Substitutions in a nanobody against a YCII-related domain-containing protein

The target is a YCII-related domain-containing protein from Eubacteriales: MKYFIIEGTLNSTLEIDESVMKEHIAYSQKAIERGVTLITGLKENMSGGILIMKANSIEEIKAYLNSDPLKISGSQEYNIIEFTPHYTHPQTNEWFDR

The starting nanobody, numbered sequentially along its chain, is: EVQLVESGGGLVQPGRSLTLSCAASGFTFSDAIMGWYRQAPGKQRELVAAIFDDRTNYADSVKGRFTISRDNAKNSIYLQMNSLRPEDTALYYCAASPRFSYGLYWGQGTQVTVSS

Co-folded model of the target and the binder:
């Protein structure tokens, strides 16, 4: 199991269509319900998303992000940072398989 | 259908005050991150202020002059703009990020013009 921080950058020059946003919300919710997403949120100043996810490989994360309606529409780009959790707060240990 | 409807824009003299309002519908308002953006002619859209629950954030250029607030009973956010300057002239947009989202819905915008 590998762990990732994902930083999004919104393209502030594009209007996001309502149907794209509805599809995006549903897409994000499914990943949360499958347990592969620990955190979703916005960076300060609402400049883009920030996520913590787990997967078996970076290729799985890339595939997931490339199918995000926001990515497909060009409304958000993603940067992926793989990391090793040295210590995790005890309340999160189940998600980290500890 | 998501709707964000801004109001309260207008022409004001420098040093005066103005209050913007944004009425929201089509999503659970209390769970959303809400904000105000502005776009001056020939410039990129920039964040002015954001609010989630009781936490607020402001652009440095408006700190101490502008105040964002929310009223969950009215599904509304407000922007109190004091000590207005000509450089505050812009089209002001309401923005919303509902639960699970890390994108934004946008309103149509309301024009604020600060001129003598």
């Amino acid at each position: 199991m590998k762990y990732f921080i994902i930083e999004g950058t919104l393209n502030s020059t594009l209007e996001i269509d309502e149907s794209v946003m509805k599809e995006h919300i549903a897409y994000s919710q499914k990943a949360i319900e499958r347990g592969v997403t620990l955190i979703t949120g916005l960076k300060e100043n609402m400049s883009g998303g920030i996520l913590i996810m787990k997967a078996n490989s970076i290729e799985e994360i890339k595939a997931y992000l490339n199918s995000d309606p926001l990515k497909i529409s060009g409304s958000q780009e993603y940067n992926i940072i793989e990391f090793t959790p040295h210590y995790t707060h005890p309340q999160t240990n189940e998600w980290f398989d500890r | 259908e998501v709707q964000l409807v801004e109001s309260g824009g207008g022409l004001v003299q420098p040093g005066r005050s103005l209050t913007l309002s944004c009425a929201a519908s089509g999503f659970t308002f209390s769970d959303a991150i809400m904000g105000w953006y502005r776009q001056a002619p020939g410039k990129q859209r920039e964040l002015v202020a954001a609010i989630f629950d009781d936490r607020t954030n402001y652009a440095d250029s408006v700190k101490g002059r502008f105040t964002i607030s929310r009223d969950n009973a009215k599904n509304s956010i407000y922007l109190q703009m004091n000590s207005l300057r000509p450089e505050d002239t812009a089209l002001y947009y309401c923005a919303a990020s509902p639960r699970f989202s890390y994108g934004l819905y946008w309103g149509q915008g309301t024009q604020v013009t600060v001129s003598s």

All structures and binding effects here are computed predictions, not measurements.

Step 1. If you make P98→T + Y102→D in CDR3, predicted binding drops sharply. In the starting design, binder P98 rests on target I25, while Y102 lies among target H24, T40, G49, L51 and Y78 and hydrogen-bonds to D68. The variant cannot be placed reliably. Swapping an enclosed ring for a small acid near D68 is a plausible cause, though T98 may contribute. The starting design remains the reference.

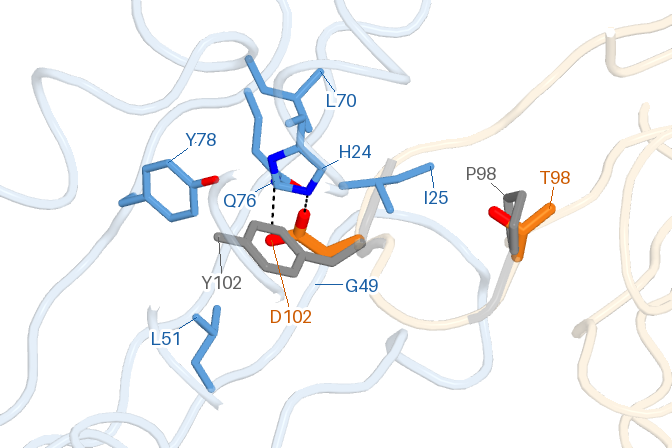
Y102→D + P98→T, with old side chains gray, new ones orange and target residues, including H24, I25 and Y78, blue. Only one of the repeated predictions is pictured each time, with dashes for its possible hydrogen bonds; only those that persist from model to model count as bonds in the text.

Step 2. Relative to the reference, N57→H + Y102→W gives a better predicted binder. In CDR2, H57 rests against target E44, which N57 only grazes. W102 occupies the tyrosine's pocket, adds packing against target S28, L70 and Q76, and hydrogen-bonds to Y78. Binder S101 gains a hydrogen bond to target H24, while L104 loses target M46. The larger ring probably fills the pocket better, but neither substitution is tested alone. Both are carried forward.

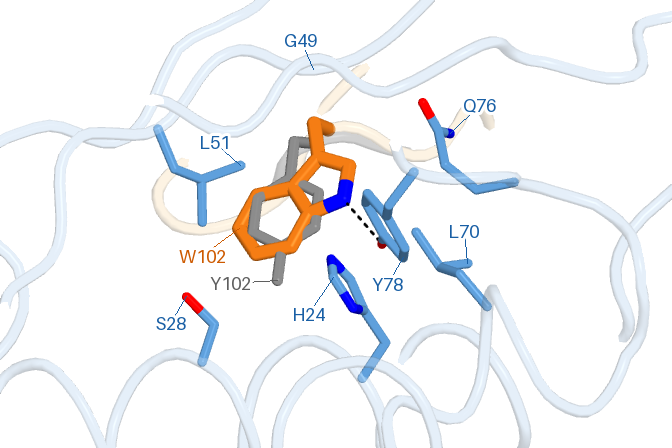
Y102→W among target H24, S28, L70, Q76 and Y78.

Step 3. For W102→T + L104→K, the prediction is much weaker binding. The reference has W102 in its pocket and L104 against target L10, whereas the variant has no dependable binding mode. Threonine is probably too small to replace the ring, and lysine brings a charge to a nonpolar contact. Neither is kept.

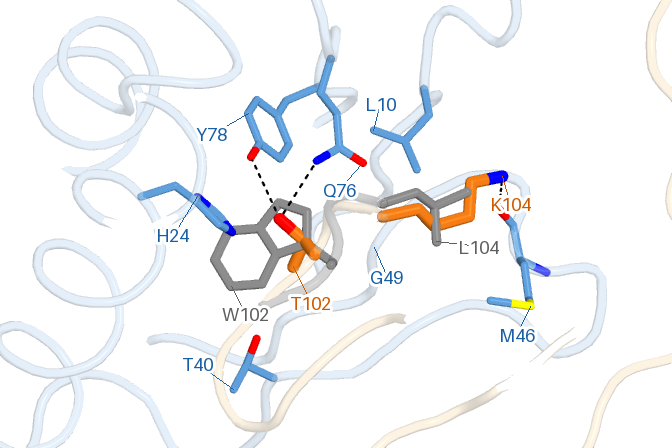
W102→T + L104→K with target L10, H24, T40 and Y78.

Step 4. Bearing I33→V + G103→R, the binder is expected to bind far less strongly, so the reference stands. I33 in CDR1 touches target L42 and M46, and G103 in CDR3 skims target M21, H24 and L70. The variant's placement is uncertain. Arginine may not fit where glycine sits, or the loop may need glycine's backbone flexibility.

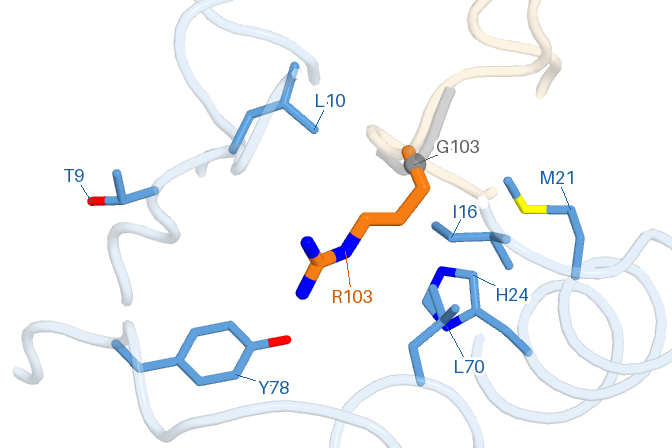
G103→R near target M21, H24 and L70.

Step 5. Consider S101→T + L104→I, which leaves predicted binding about the same. T101 keeps the serine's hydrogen bond to target H24 and its contact with I25. I104 holds target L10 and also reaches M46, while binder Y105 loses target E18. These conservative changes seem tolerated together, but they are not adopted.

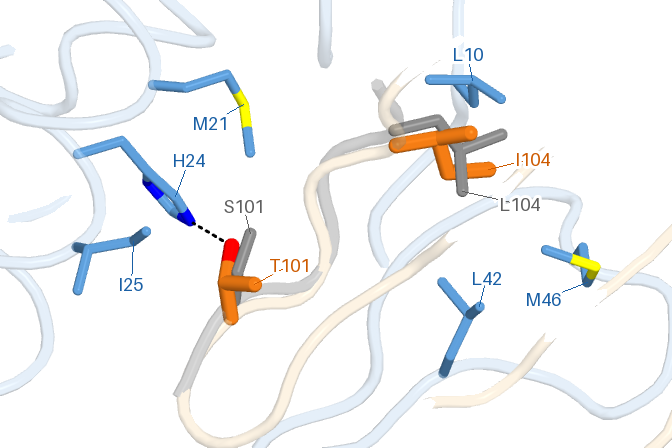
L104→I + S101→T with target L10, H24, I25 and M46.

Step 6. The computed effect of P98→L + S101→H is a large decrease in binding. P98 lightly touches target M21 and I25, but L98 finds no lasting partner. H101 lies against target H24 and I25 without the serine's hydrogen bond. Binder V2 and Y105 lose their interactions with target E18, and F100 loses target Q29, suggesting that the bulkier pair shifts the binder. The reference is unchanged.

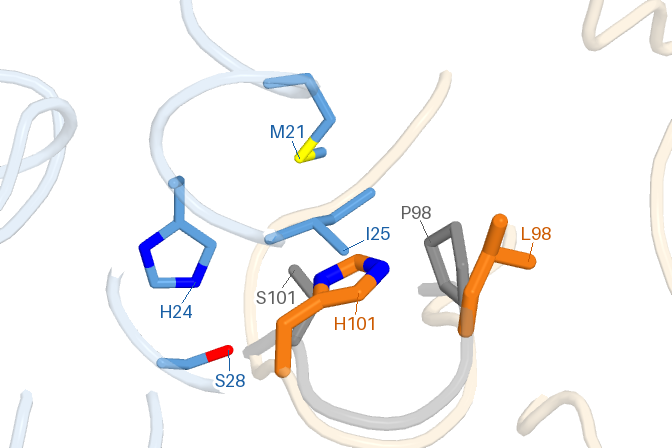
S101→H + P98→L beside target M21, H24, I25 and S28.

Step 7. If you make I33→V + Y105→L, predicted binding goes up. V33 retains target L42 and M46, and L105 in CDR3 sits on target M21 without reaching E18. Binder P98 and S101 now pack against M21 too, and F100 gains contact with target I25, although S101 loses its hydrogen bond to H24. Binder E1 is also no longer near the like charge of target E18. Closer packing around M21 and less repulsion may explain the gain. Both substitutions enter the reference, which points to R103 as the likelier problem in step 4.

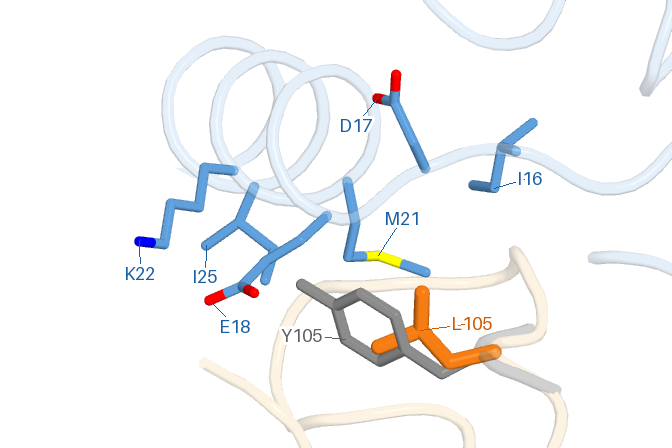
Y105→L near target E18, M21 and I25.

Step 8. Relative to the reference, S101→D + W102→S makes a far poorer predicted binder and is dropped. S101 lies on target M21 and I25, while W102 fills its pocket and makes backbone hydrogen bonds with target H24 and Q76. No convincing complex emerges for the variant. Serine would leave the pocket largely empty, and aspartate would put a charge against nonpolar side chains.

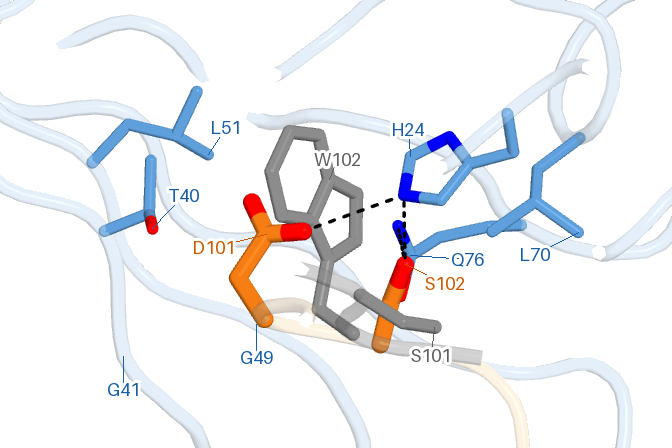
W102→S + S101→D with target H24, T40, L51 and Q76.

Step 9. For H57→Y + L105→Y, the prediction is weaker binding. Y57 touches target E44 and N45 just as H57 does. Y105 keeps target M21 and regains E18, but binder S101 loses M21. The larger ring at 105 may disturb packing around that methionine, though the contacts do not settle which substitution is responsible. H57 and L105 stay.

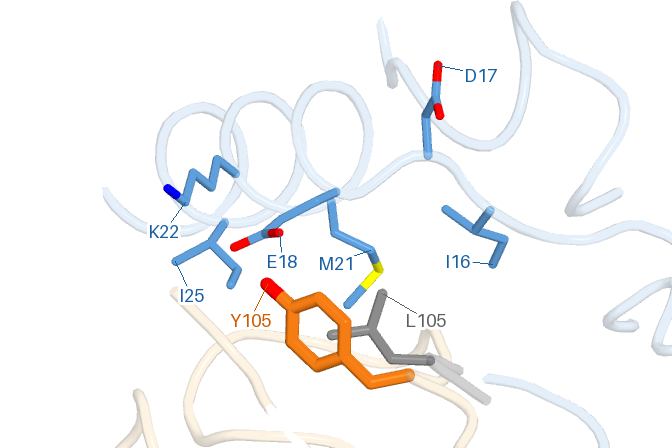
L105→Y near target E18, M21 and K22.

Step 10. Bearing A95→M + S97→G in CDR3, the binder is modelled to bind much less strongly. A95 only brushes target M46, and S97 target L42, so lost contacts hardly explain why the variant has no reliable placement. Methionine might crowd the base of the loop, and glycine might loosen it. The pair is discarded.

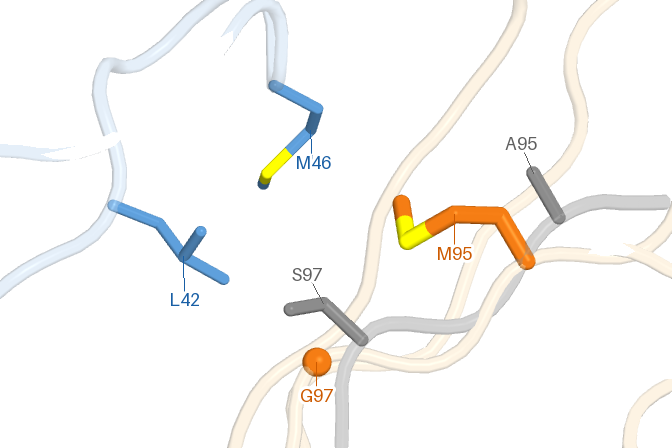
A95→M + S97→G beside target L42 and M46.

Step 11. Consider S97→D + R99→K, which greatly worsens predicted binding and is not kept. S97 is at the fringe of target L42, and R99 at the fringe of target I25. The variant's position on the target is unresolved. Since lysine preserves the charge at 99, an acid beside nonpolar L42 is the more likely cause.

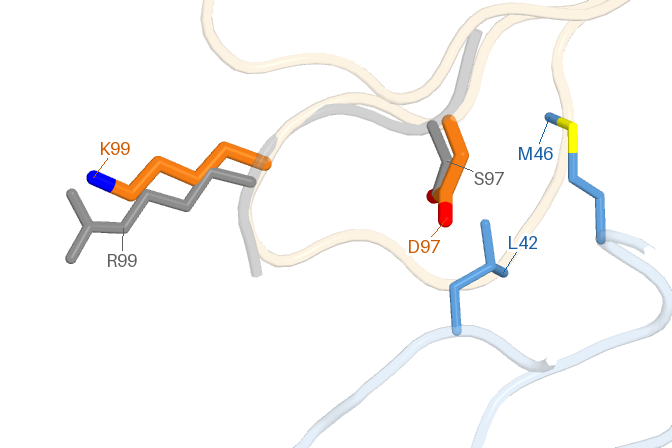
S97→D + R99→K with target L42 and M46.

Step 12. The computed effect of P98→V + F100→Q is a steep loss of binding. P98 rests on target M21, while F100 covers I25, Q29 and I32 along a target helix and makes a backbone hydrogen bond with S28. The variant does not dock convincingly. Glutamine probably covers this surface poorly, and losing proline may relax the loop. The reference holds.

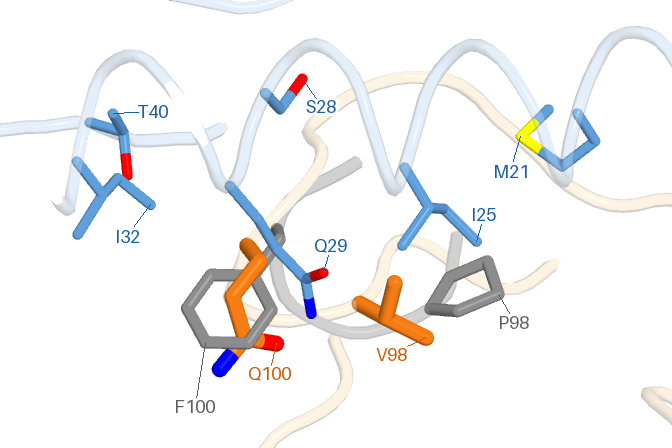
F100→Q + P98→V along target M21, I25, Q29 and I32.

Step 13. If you make V33→I + R99→I, predicted binding goes down. I33 keeps target L42 but loses M46, and binder S101 loses target M21. Like the arginine, I99 scarcely reaches target I25. Valine may fit position 33 better, consistent with step 7, but the lost charge at 99 could also matter. Neither is retained.

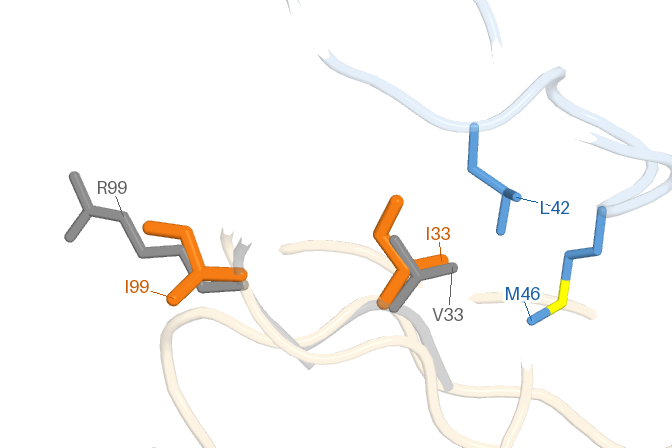
V33→I + R99→I with target L42 and M46.

Step 14. Relative to the reference, H57→N + S97→A gives a much poorer predicted binder. N57 touches target E44 and hydrogen-bonds to its backbone but lacks the histidine's contact with N45. A97, like serine, only grazes target L42. Binder Y37 loses its hydrogen bond to the target M46 backbone, and A50 loses its packing there, although L104 gains some. P98 also leaves target M21. These scattered losses suggest that the binder sits differently, and the pair is set aside.

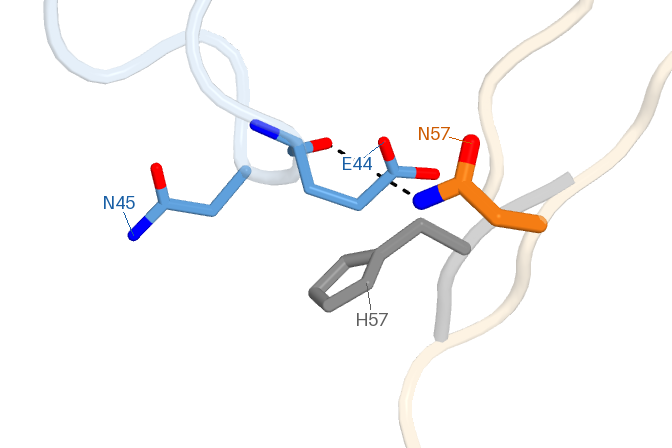
H57→N beside target E44 and N45.

Step 15. For S101→L + W102→S, the prediction is far weaker binding, with no trustworthy placement. Leucine could in principle suit target M21 and I25, which S101 touches, yet the result resembles step 8. The shared removal of tryptophan from its pocket is the simplest explanation. The reference stays.

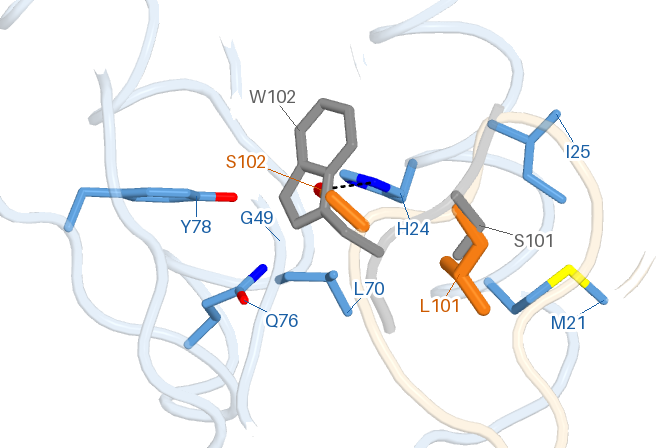
W102→S + S101→L with target M21, H24, I25 and Y78.

Step 16. Bearing P98→L + L104→M, the binder is expected to bind much less strongly, and neither change is kept. P98 and L104 meet target M21 and L10 respectively, while the variant's contacts cannot be assigned. Both replacements are nonpolar, so shape and loop rigidity probably matter here as well as hydrophobicity.

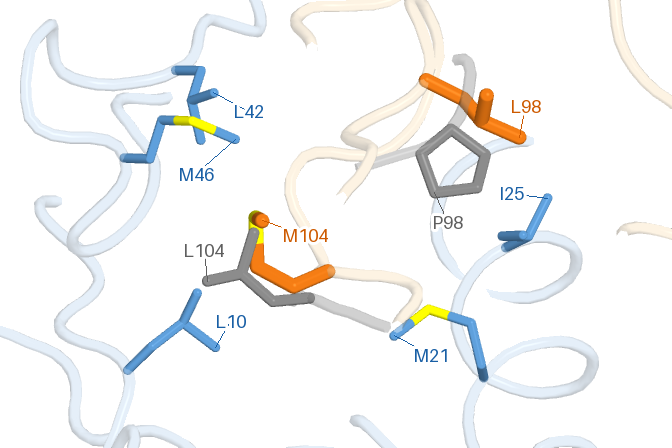
L104→M + P98→L with target L10, M21 and I25.

The best design carries I33→V + N57→H + Y102→W + Y105→L, from steps 2 and 7. It is predicted to bind far better than the start, and its interface is modelled with moderate confidence.

Its sequence is: EVQLVESGGGLVQPGRSLTLSCAASGFTFSDAVMGWYRQAPGKQRELVAAIFDDRTHYADSVKGRFTISRDNAKNSIYLQMNSLRPEDTALYYCAASPRFSWGLLWGQGTQVTVSS

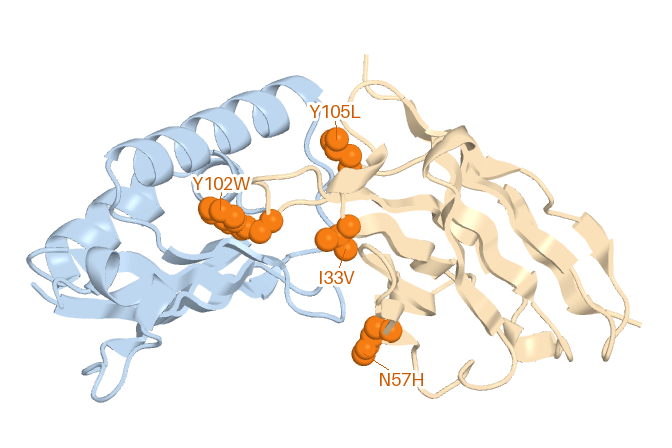
The final complex, with the target pale blue, the binder pale orange and side chains that differ from the start as orange spheres.

Against this target, the predictions favor an interface carried by a largely nonpolar CDR3. Binder position 102 wants a large aromatic, with tryptophan in the best design, for the pocket lined by target H24, L51, L70 and Y78. F100 covers the target helix at I25, Q29 and I32. Proline at 98, a small hydroxyl side chain at 101 and leucine at 105 gather around target M21, and leucine or isoleucine at 104 meets target L10. Outside CDR3, the favored combination has valine at 33 against target L42 and M46 and histidine at 57 against E44 and N45. Framework Y37 also holds target M46, and R45 forms a salt bridge with target E15, though neither is varied.

The predictions argue against small polar residues at 102, replacing P98 or F100, added bulk at 95 or 103, and new charges at 97, 101 or 104. Every substitution is tested in a pair, so each single-position preference is an inference, with the aromatic at 102 and the proline at 98 the most consistently supported.